# A nanobody against the ribosomal processing protease Prp

The target is the ribosomal processing cysteine protease Prp from Lactobacillales: MITGTFTRNNRGRIISIEITGHAGFGEEGEDIICAGISTLAYSVLNSIDSLAGFQPIVEIDEVEGGYLYAEMLEDLPQEKVNISQILLESLLVGFKTVKEEYPDYIKIRTINIEE

The starting binder is a 120-residue nanobody, numbered sequentially along its chain rather than by an antibody scheme: QVQLVESGGGLVQAGGSLRLSCAASGSISEIIVMGWYRQAPGKQREVVATSNSYGYAYYADSVKGRFTISRDNDKNTVDLQMNNLKPEDTADYYCRALIVRSDGSAGIYWGQGTQVTVSS

Predicted structure:
Amino acid sequence: MITGTFTRNNRGRIISIEITGHAGFGEEGEDIICAGISTLAYSVLNSIDSLAGFQPIVEIDEVEGGYLYAEMLEDLPQEKVNISQILLESLLVGFKTVKEEYPDYIKIRTINIEE
Amino acid sequence: QVQLVESGGGLVQAGGSLRLSCAASGSISEIIVMGWYRQAPGKQREVVATSNSYGYAYYADSVKGRFTISRDNDKNTVDLQMNNLKPEDTADYYCRALIVRSDGSAGIYWGQGTQVTVSS
């Protein structure tokens, strides 16, 4: 089971993502889905750097895998915010697309910050 | 309901060490990320180090190798061991956490800050 957690601020902007799970050790379908989700996440993070022009705060388990956390920087110019939000929303669309095809392998969690 | 309380700041000579501590209390269901930010006079607040509940940490480049963050999930605390301190580390240090409250609502919480002054 792969869990994608998307945290939104009170303006609805995605401020962080957390991707956890290699649950179901040895499951053939999960290995392919893990690779797909990882590729989407790295593509979005690299695209934020290349296209929005800033590097998020990133925590990755490079040894074991199965963990990624990324958090957007505060106080960015509006243009950078707009570009990064489109990219982050596209990642969420990707998660939802995979979940529709493979509902037993994907959990999507949304945290909405109040105030 | 939720409070973050910092301690451990003060005045120290260059090359010295300090340990900051932060405790979260109140109606907490989950702490997603907990860590330290700092703000020097006339500068924007910047991340220093953060830790998640799985034990992975982020460090700003300027503090890598000198600072160590540690988190105790049972006590809801995060500590920052600061070694080989430099005058440029002088700032107000703030604890920050993304917390899901017991009622399911979430928020970003900040402590009041603790001053660290590094003299040459």

The site lies on the target's strands and adjoining loops. The nanobody's CDR2 meets the stretch from Ile57 to Tyr67, which includes the acidic Glu59 and Asp61. CDR1 reaches the target's Tyr69, Arg109 and Ile111, while CDR3 spans Thr7, Glu71, Glu74 and the C-terminal residues around Ile113 and Glu114.

All structures and outcomes here are computed, not measured. Each design is built on and compared with the best so far, called the reference.

## Threonine in place of Ser51, lysine in place of Arg101

These mutations, in CDR2 and CDR3, are together predicted to strengthen binding. Ser51 only grazes the target's Glu59, whereas Thr51 makes a backbone hydrogen bond with it. Lys101 gives up arginine's salt bridge to the target's Glu114 and finds no lasting partner. Threonine's branched side chain may steady the local backbone, but neither mutation is tested alone. Both enter the reference.

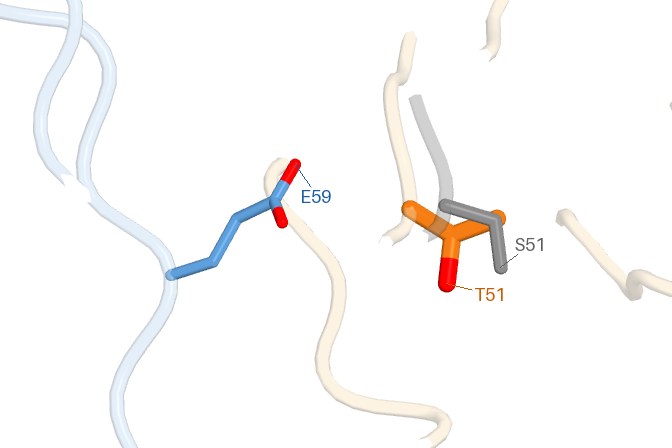
Threonine in place of Ser51 beside target Glu59, with the old side chain gray, the new one orange and target residues blue. The close-ups each come from a single predicted structure, whose polar contacts are dashed; only those that persist from model to model count as bonds in the text.

## Histidine in place of Asn52 and of Arg96

This design is expected to reduce affinity sharply, and it yields no reliable pose. In the reference, CDR2's Asn52 hydrogen-bonds to the target's Glu59 and Tyr67, and CDR3's Arg96 forms salt bridges with its Glu71 and Glu74. Histidine is bulkier than asparagine, and shorter than arginine and mostly uncharged, so either change could be responsible.

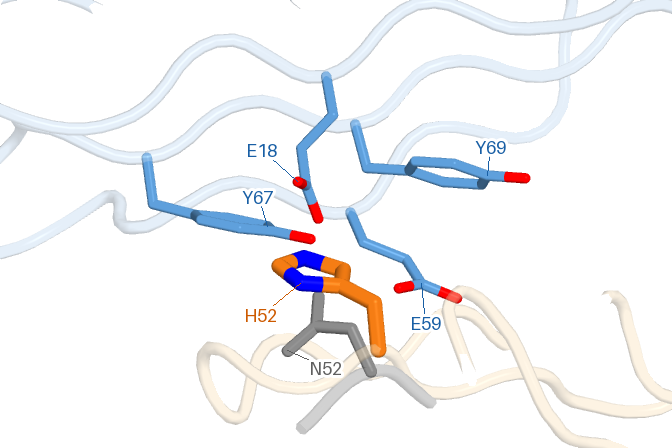
Histidine in place of Asn52, laid onto the earlier pose, with target Glu18, Glu59, Tyr67 and Tyr69.

## Threonine in place of Asn52, leucine in place of Arg96

The pair is predicted to destabilize the complex severely, leaving no trustworthy model of it. Threonine keeps position 52 small and polar, but leucine cannot pair with the target's Glu71 and Glu74. Suspicion falls on the lost charge, although this design cannot separate the mutations.

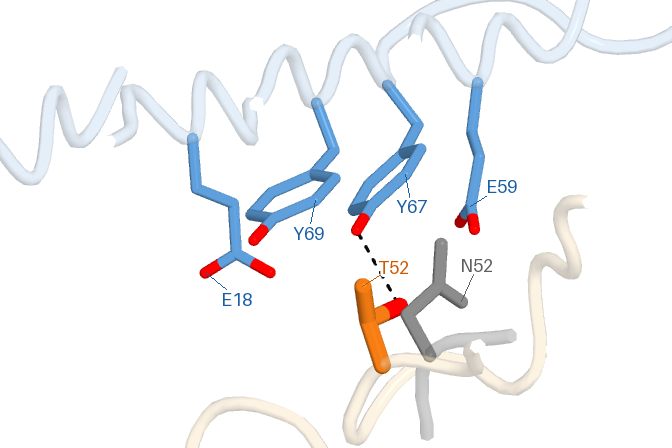
Threonine in place of Asn52 near target Glu18, Glu59, Tyr67 and Tyr69.

## Glutamine in place of Leu98, proline in place of Ala106

These CDR3 mutations are predicted to be strongly deleterious, and the binder's placement becomes uncertain. Leu98 ordinarily rests against the target's Thr7 and Ile113, while Ala106 shares a backbone-to-backbone hydrogen bond with target Glu114. Glutamine brings polarity to a greasy contact, and proline restricts the backbone and removes its amide hydrogen. Either could unseat the loop.

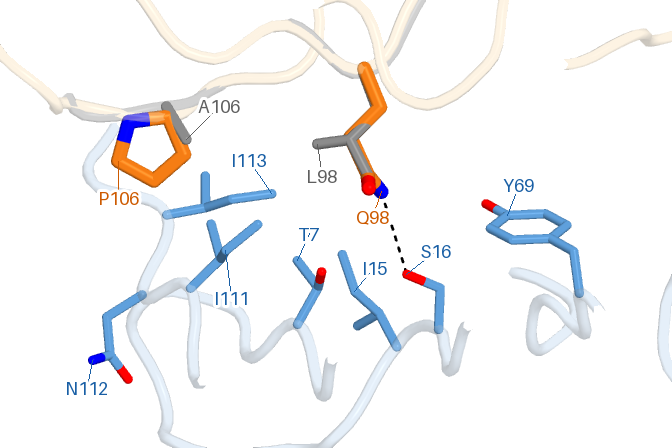
Glutamine in place of Leu98 and proline in place of Ala106, with target residues including Thr7, Ile111 and Ile113.

## Phenylalanine in place of Tyr56, glycine in place of Leu98

Binding is predicted to weaken greatly, with no dependable pose. CDR2's Tyr56 lies against the target's Ile60, Asp61 and Tyr67 and hydrogen-bonds to Asp61. Phenylalanine keeps the ring without its hydroxyl, while glycine removes the side chain that covers target Thr7 and Ile113. Their separate costs are unknown.

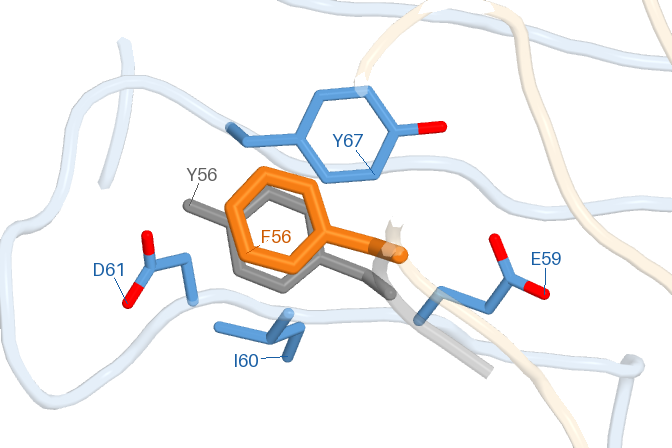
Phenylalanine in place of Tyr56 beside target Glu59, Ile60, Asp61 and Tyr67.

## Leucine in place of Ala57

This CDR2 mutation is expected to reduce affinity. Both alanine and leucine merely brush the target's Glu59, so the extra bulk adds no useful contact. The contacts do not explain the loss.

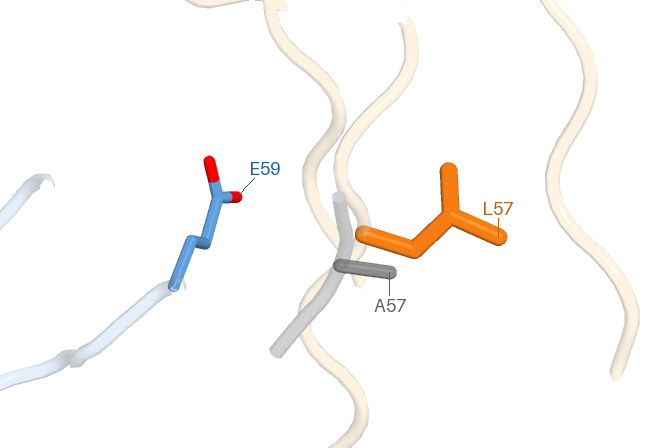
Leucine in place of Ala57 near target Glu59.

## Isoleucine in place of Val33

Enlarging this CDR1 residue is predicted to weaken binding. Isoleucine sits against the target's Tyr69 as valine does, but the binder's Arg96 loses its salt bridge with target Glu74. The added carbon may shift the neighboring loop enough to disturb that pairing.

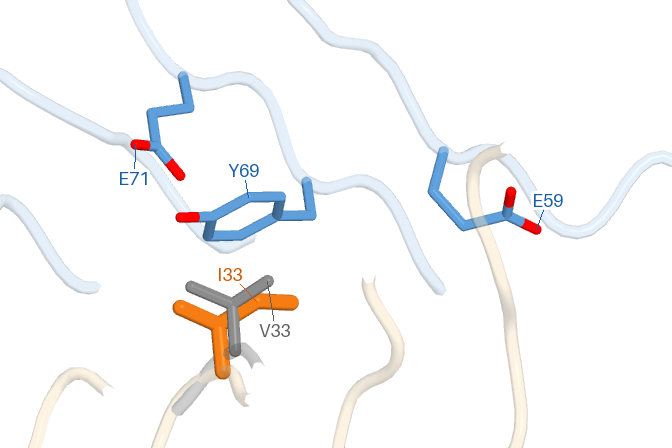
Isoleucine in place of Val33 with target Glu59, Tyr69 and Glu71.

## Phenylalanine in place of Tyr58

This CDR2 mutation is predicted to be neutral. The ring still lies on the target's Ile57 and Glu59 and now also touches Val58, suggesting that the hydroxyl contributes little. The reference keeps tyrosine.

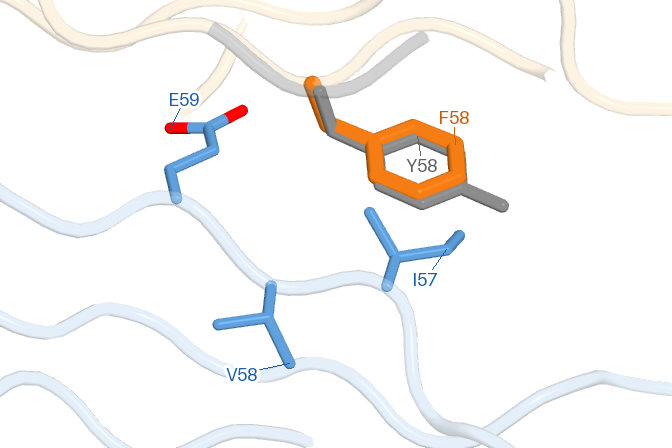
Phenylalanine in place of Tyr58 against target Ile57, Val58 and Glu59.

## Asparagine in place of Ile32, glutamine in place of Ser105

Together these are predicted to destabilize the complex greatly, and no convincing pose emerges. CDR1's Ile32 nestles against the target's Tyr69 and Ile111, and CDR3's Ser105 touches target Glu114. A polar amide is a poor match for that aromatic and aliphatic patch, making Asn32 a plausible but unproven cause.

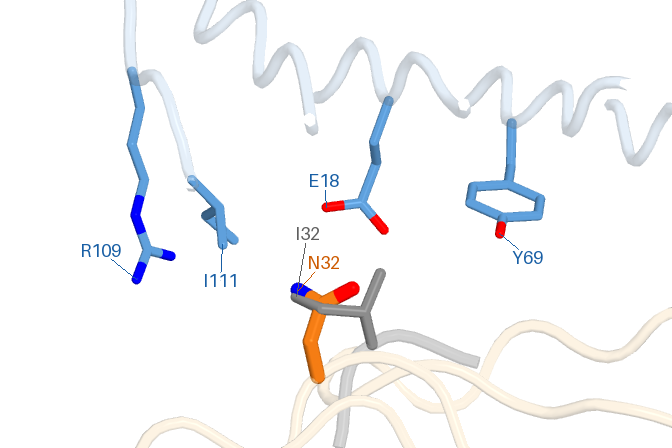
Asparagine in place of Ile32 with target Glu18, Tyr69, Arg109 and Ile111.

## Alanine in place of Val33, histidine in place of Arg96

A large reduction in affinity is expected, again without a reliable pose. Alanine offers less surface to the target's Tyr69, and histidine is ill suited to bridging its Glu71 and Glu74. Every replacement of Arg96 has fared badly, though always alongside another mutation.

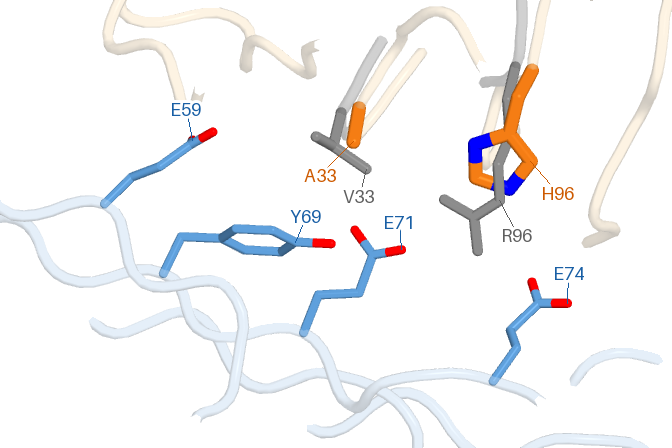
Histidine in place of Arg96 and alanine in place of Val33, with target Glu59, Tyr69, Glu71 and Glu74.

## Threonine in place of Asn52

On its own, this mutation is expected to enhance affinity. Threonine gives up asparagine's side-chain hydrogen bond to the target's Glu59 but keeps the backbone one, along with the hydrogen bond and packing at target Tyr67. It also gains contact with target Tyr69, so its methyl group probably suits this aromatic surface.

Thr52 joins the reference. The result also points to Leu96 as the trouble in the earlier design that combined them.

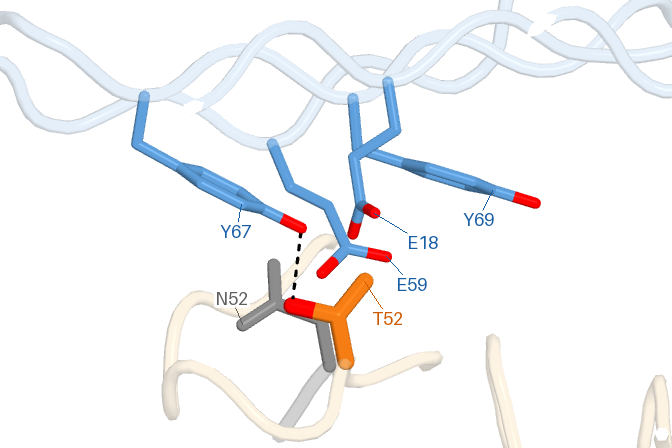
Threonine in place of Asn52 with target Glu18, Glu59, Tyr67 and Tyr69.

## Aspartate in place of Ala106

This mutation is predicted to be highly deleterious. The backbone hydrogen bond to the target's Glu114 survives, but Asp106 now presses on target Ile111, and the binder's Val100 loses its contact there. A carboxylate apparently displaces a hydrophobic partner, and the target's acidic tail may also repel it.

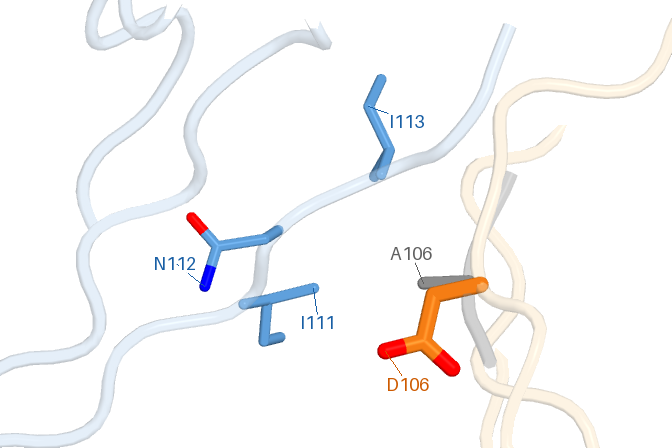
Aspartate in place of Ala106 beside target Ile111, Asn112 and Ile113.

## Arginine in place of Thr50, histidine in place of Thr51

The prediction for this CDR2 pair is weaker binding. Thr50 hydrogen-bonds to the target's Glu59, whereas Arg50 forms salt bridges with target Glu59 and Glu71 and a hydrogen bond to the backbone of target Ile57. However, His51 loses threonine's now-marginal contact with Glu59, and the binder's Thr52 trades its backbone hydrogen bond to that glutamate for simple packing. New salt bridges may not compensate for a disturbed backbone, though neither mutation can be singled out.

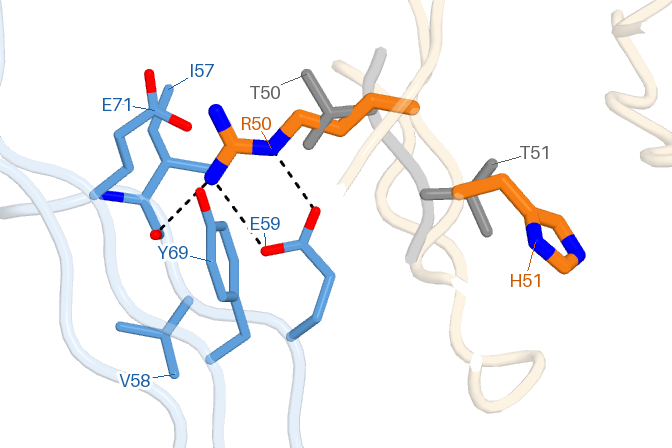
Arginine in place of Thr50 and histidine in place of Thr51, with target residues including Ile57, Glu59 and Glu71.

## Methionine in place of Tyr58, threonine in place of Gly107

This combination is predicted to weaken binding substantially. Met58 still covers the target's Ile57 and Glu59, and Thr107 in CDR3 only skims target Ile113 and Glu115. Elsewhere, the binder's Tyr56 leaves target Ile60, and its Val100 leaves target Ile111. Losing a rigid ring, a flexible glycine or both may shift how the loops sit.

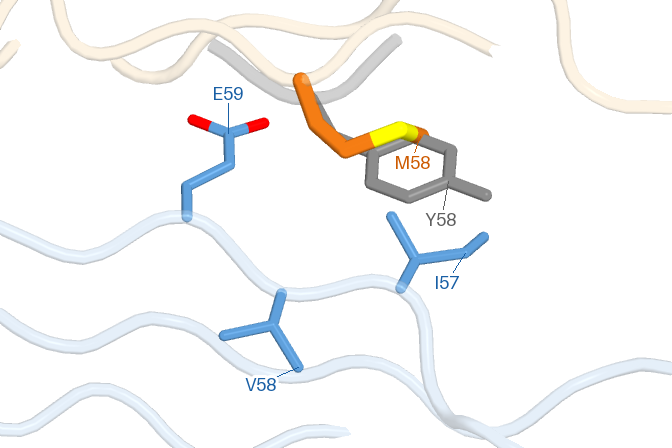
Methionine in place of Tyr58 beside target Ile57, Val58 and Glu59.

## Arginine in place of Tyr56, phenylalanine in place of Ala106

Marked destabilization of the complex is predicted, and no pose can be trusted. Arginine might seem suited to the target's Glu59 and Asp61, but it removes the ring that packs against them and target Tyr67. Phenylalanine may crowd CDR3 where its backbone meets target Glu114. Either could account for the loss.

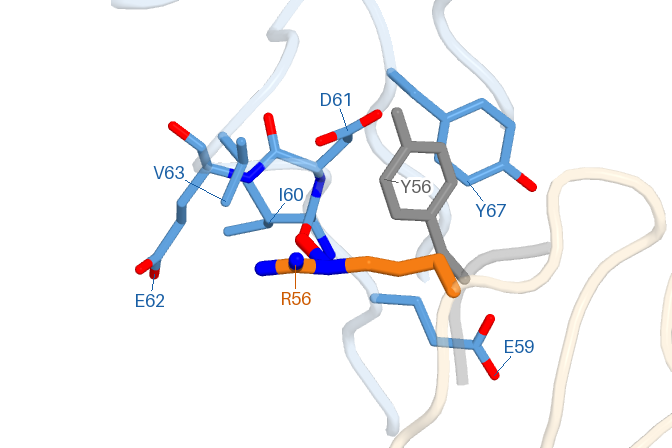
Arginine in place of Tyr56 with target residues including Glu59, Asp61, Glu62 and Tyr67.

## Arginine in place of Ser105

This mutation is expected to leave affinity essentially unchanged. Serine is now hardly in contact with the target's Glu114, while arginine forms a salt bridge with it. That pairing may be too exposed to water to add much. Ser105 stays.

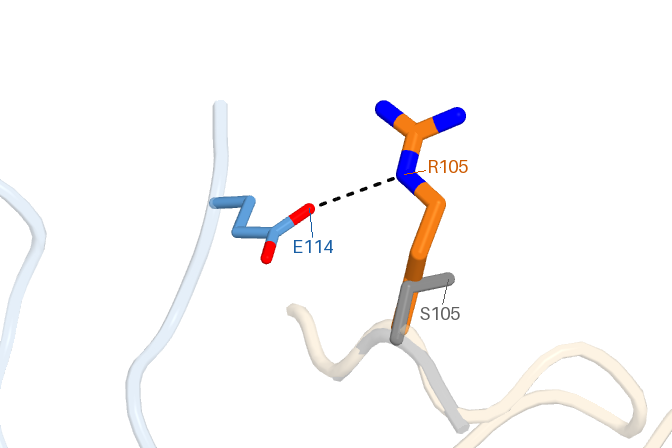
Arginine in place of Ser105 beside target Glu114.

## The resulting design

The best design carries Thr51, Thr52 and Lys101: QVQLVESGGGLVQAGGSLRLSCAASGSISEIIVMGWYRQAPGKQREVVATTTSYGYAYYADSVKGRFTISRDNDKNTVDLQMNNLKPEDTADYYCRALIVKSDGSAGIYWGQGTQVTVSS

It is predicted to bind much more strongly than the starting nanobody, with moderate confidence in the modelled interface.

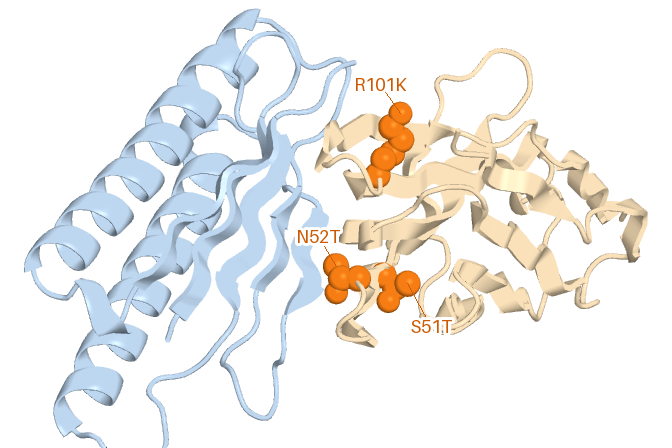
The final complex, with the target pale blue, the binder pale orange and the side chains that differ from the start as orange spheres.

## What this target wants from a binder

In CDR2, the predictions favor compact polar residues at positions 50 to 52, along the target's Glu59. Threonine at 52 has the clearest support, combining hydrogen bonds with packing on target Tyr67 and Tyr69. The models retain the binder's Tyr54, Tyr56 and Tyr58 as aromatic contacts, with phenylalanine serving equally well at 58.

They also favor arginine at 96, facing the target's Glu71 and Glu74, and hydrophobic side chains at 32, 33, 98 and 100, over target Tyr69, Ile111 and Ile113. Much of this evidence comes from paired mutations. The binder's Glu30, Val47 and Ile108 also make contacts but are untested.

The predictions argue against extra bulk at 33 or 57 and against acid at 106, where a small alanine fares best among the residues tried. Additional salt bridges to the target's Glu114 appear to offer little compared with preserving hydrophobic packing and backbone hydrogen bonds.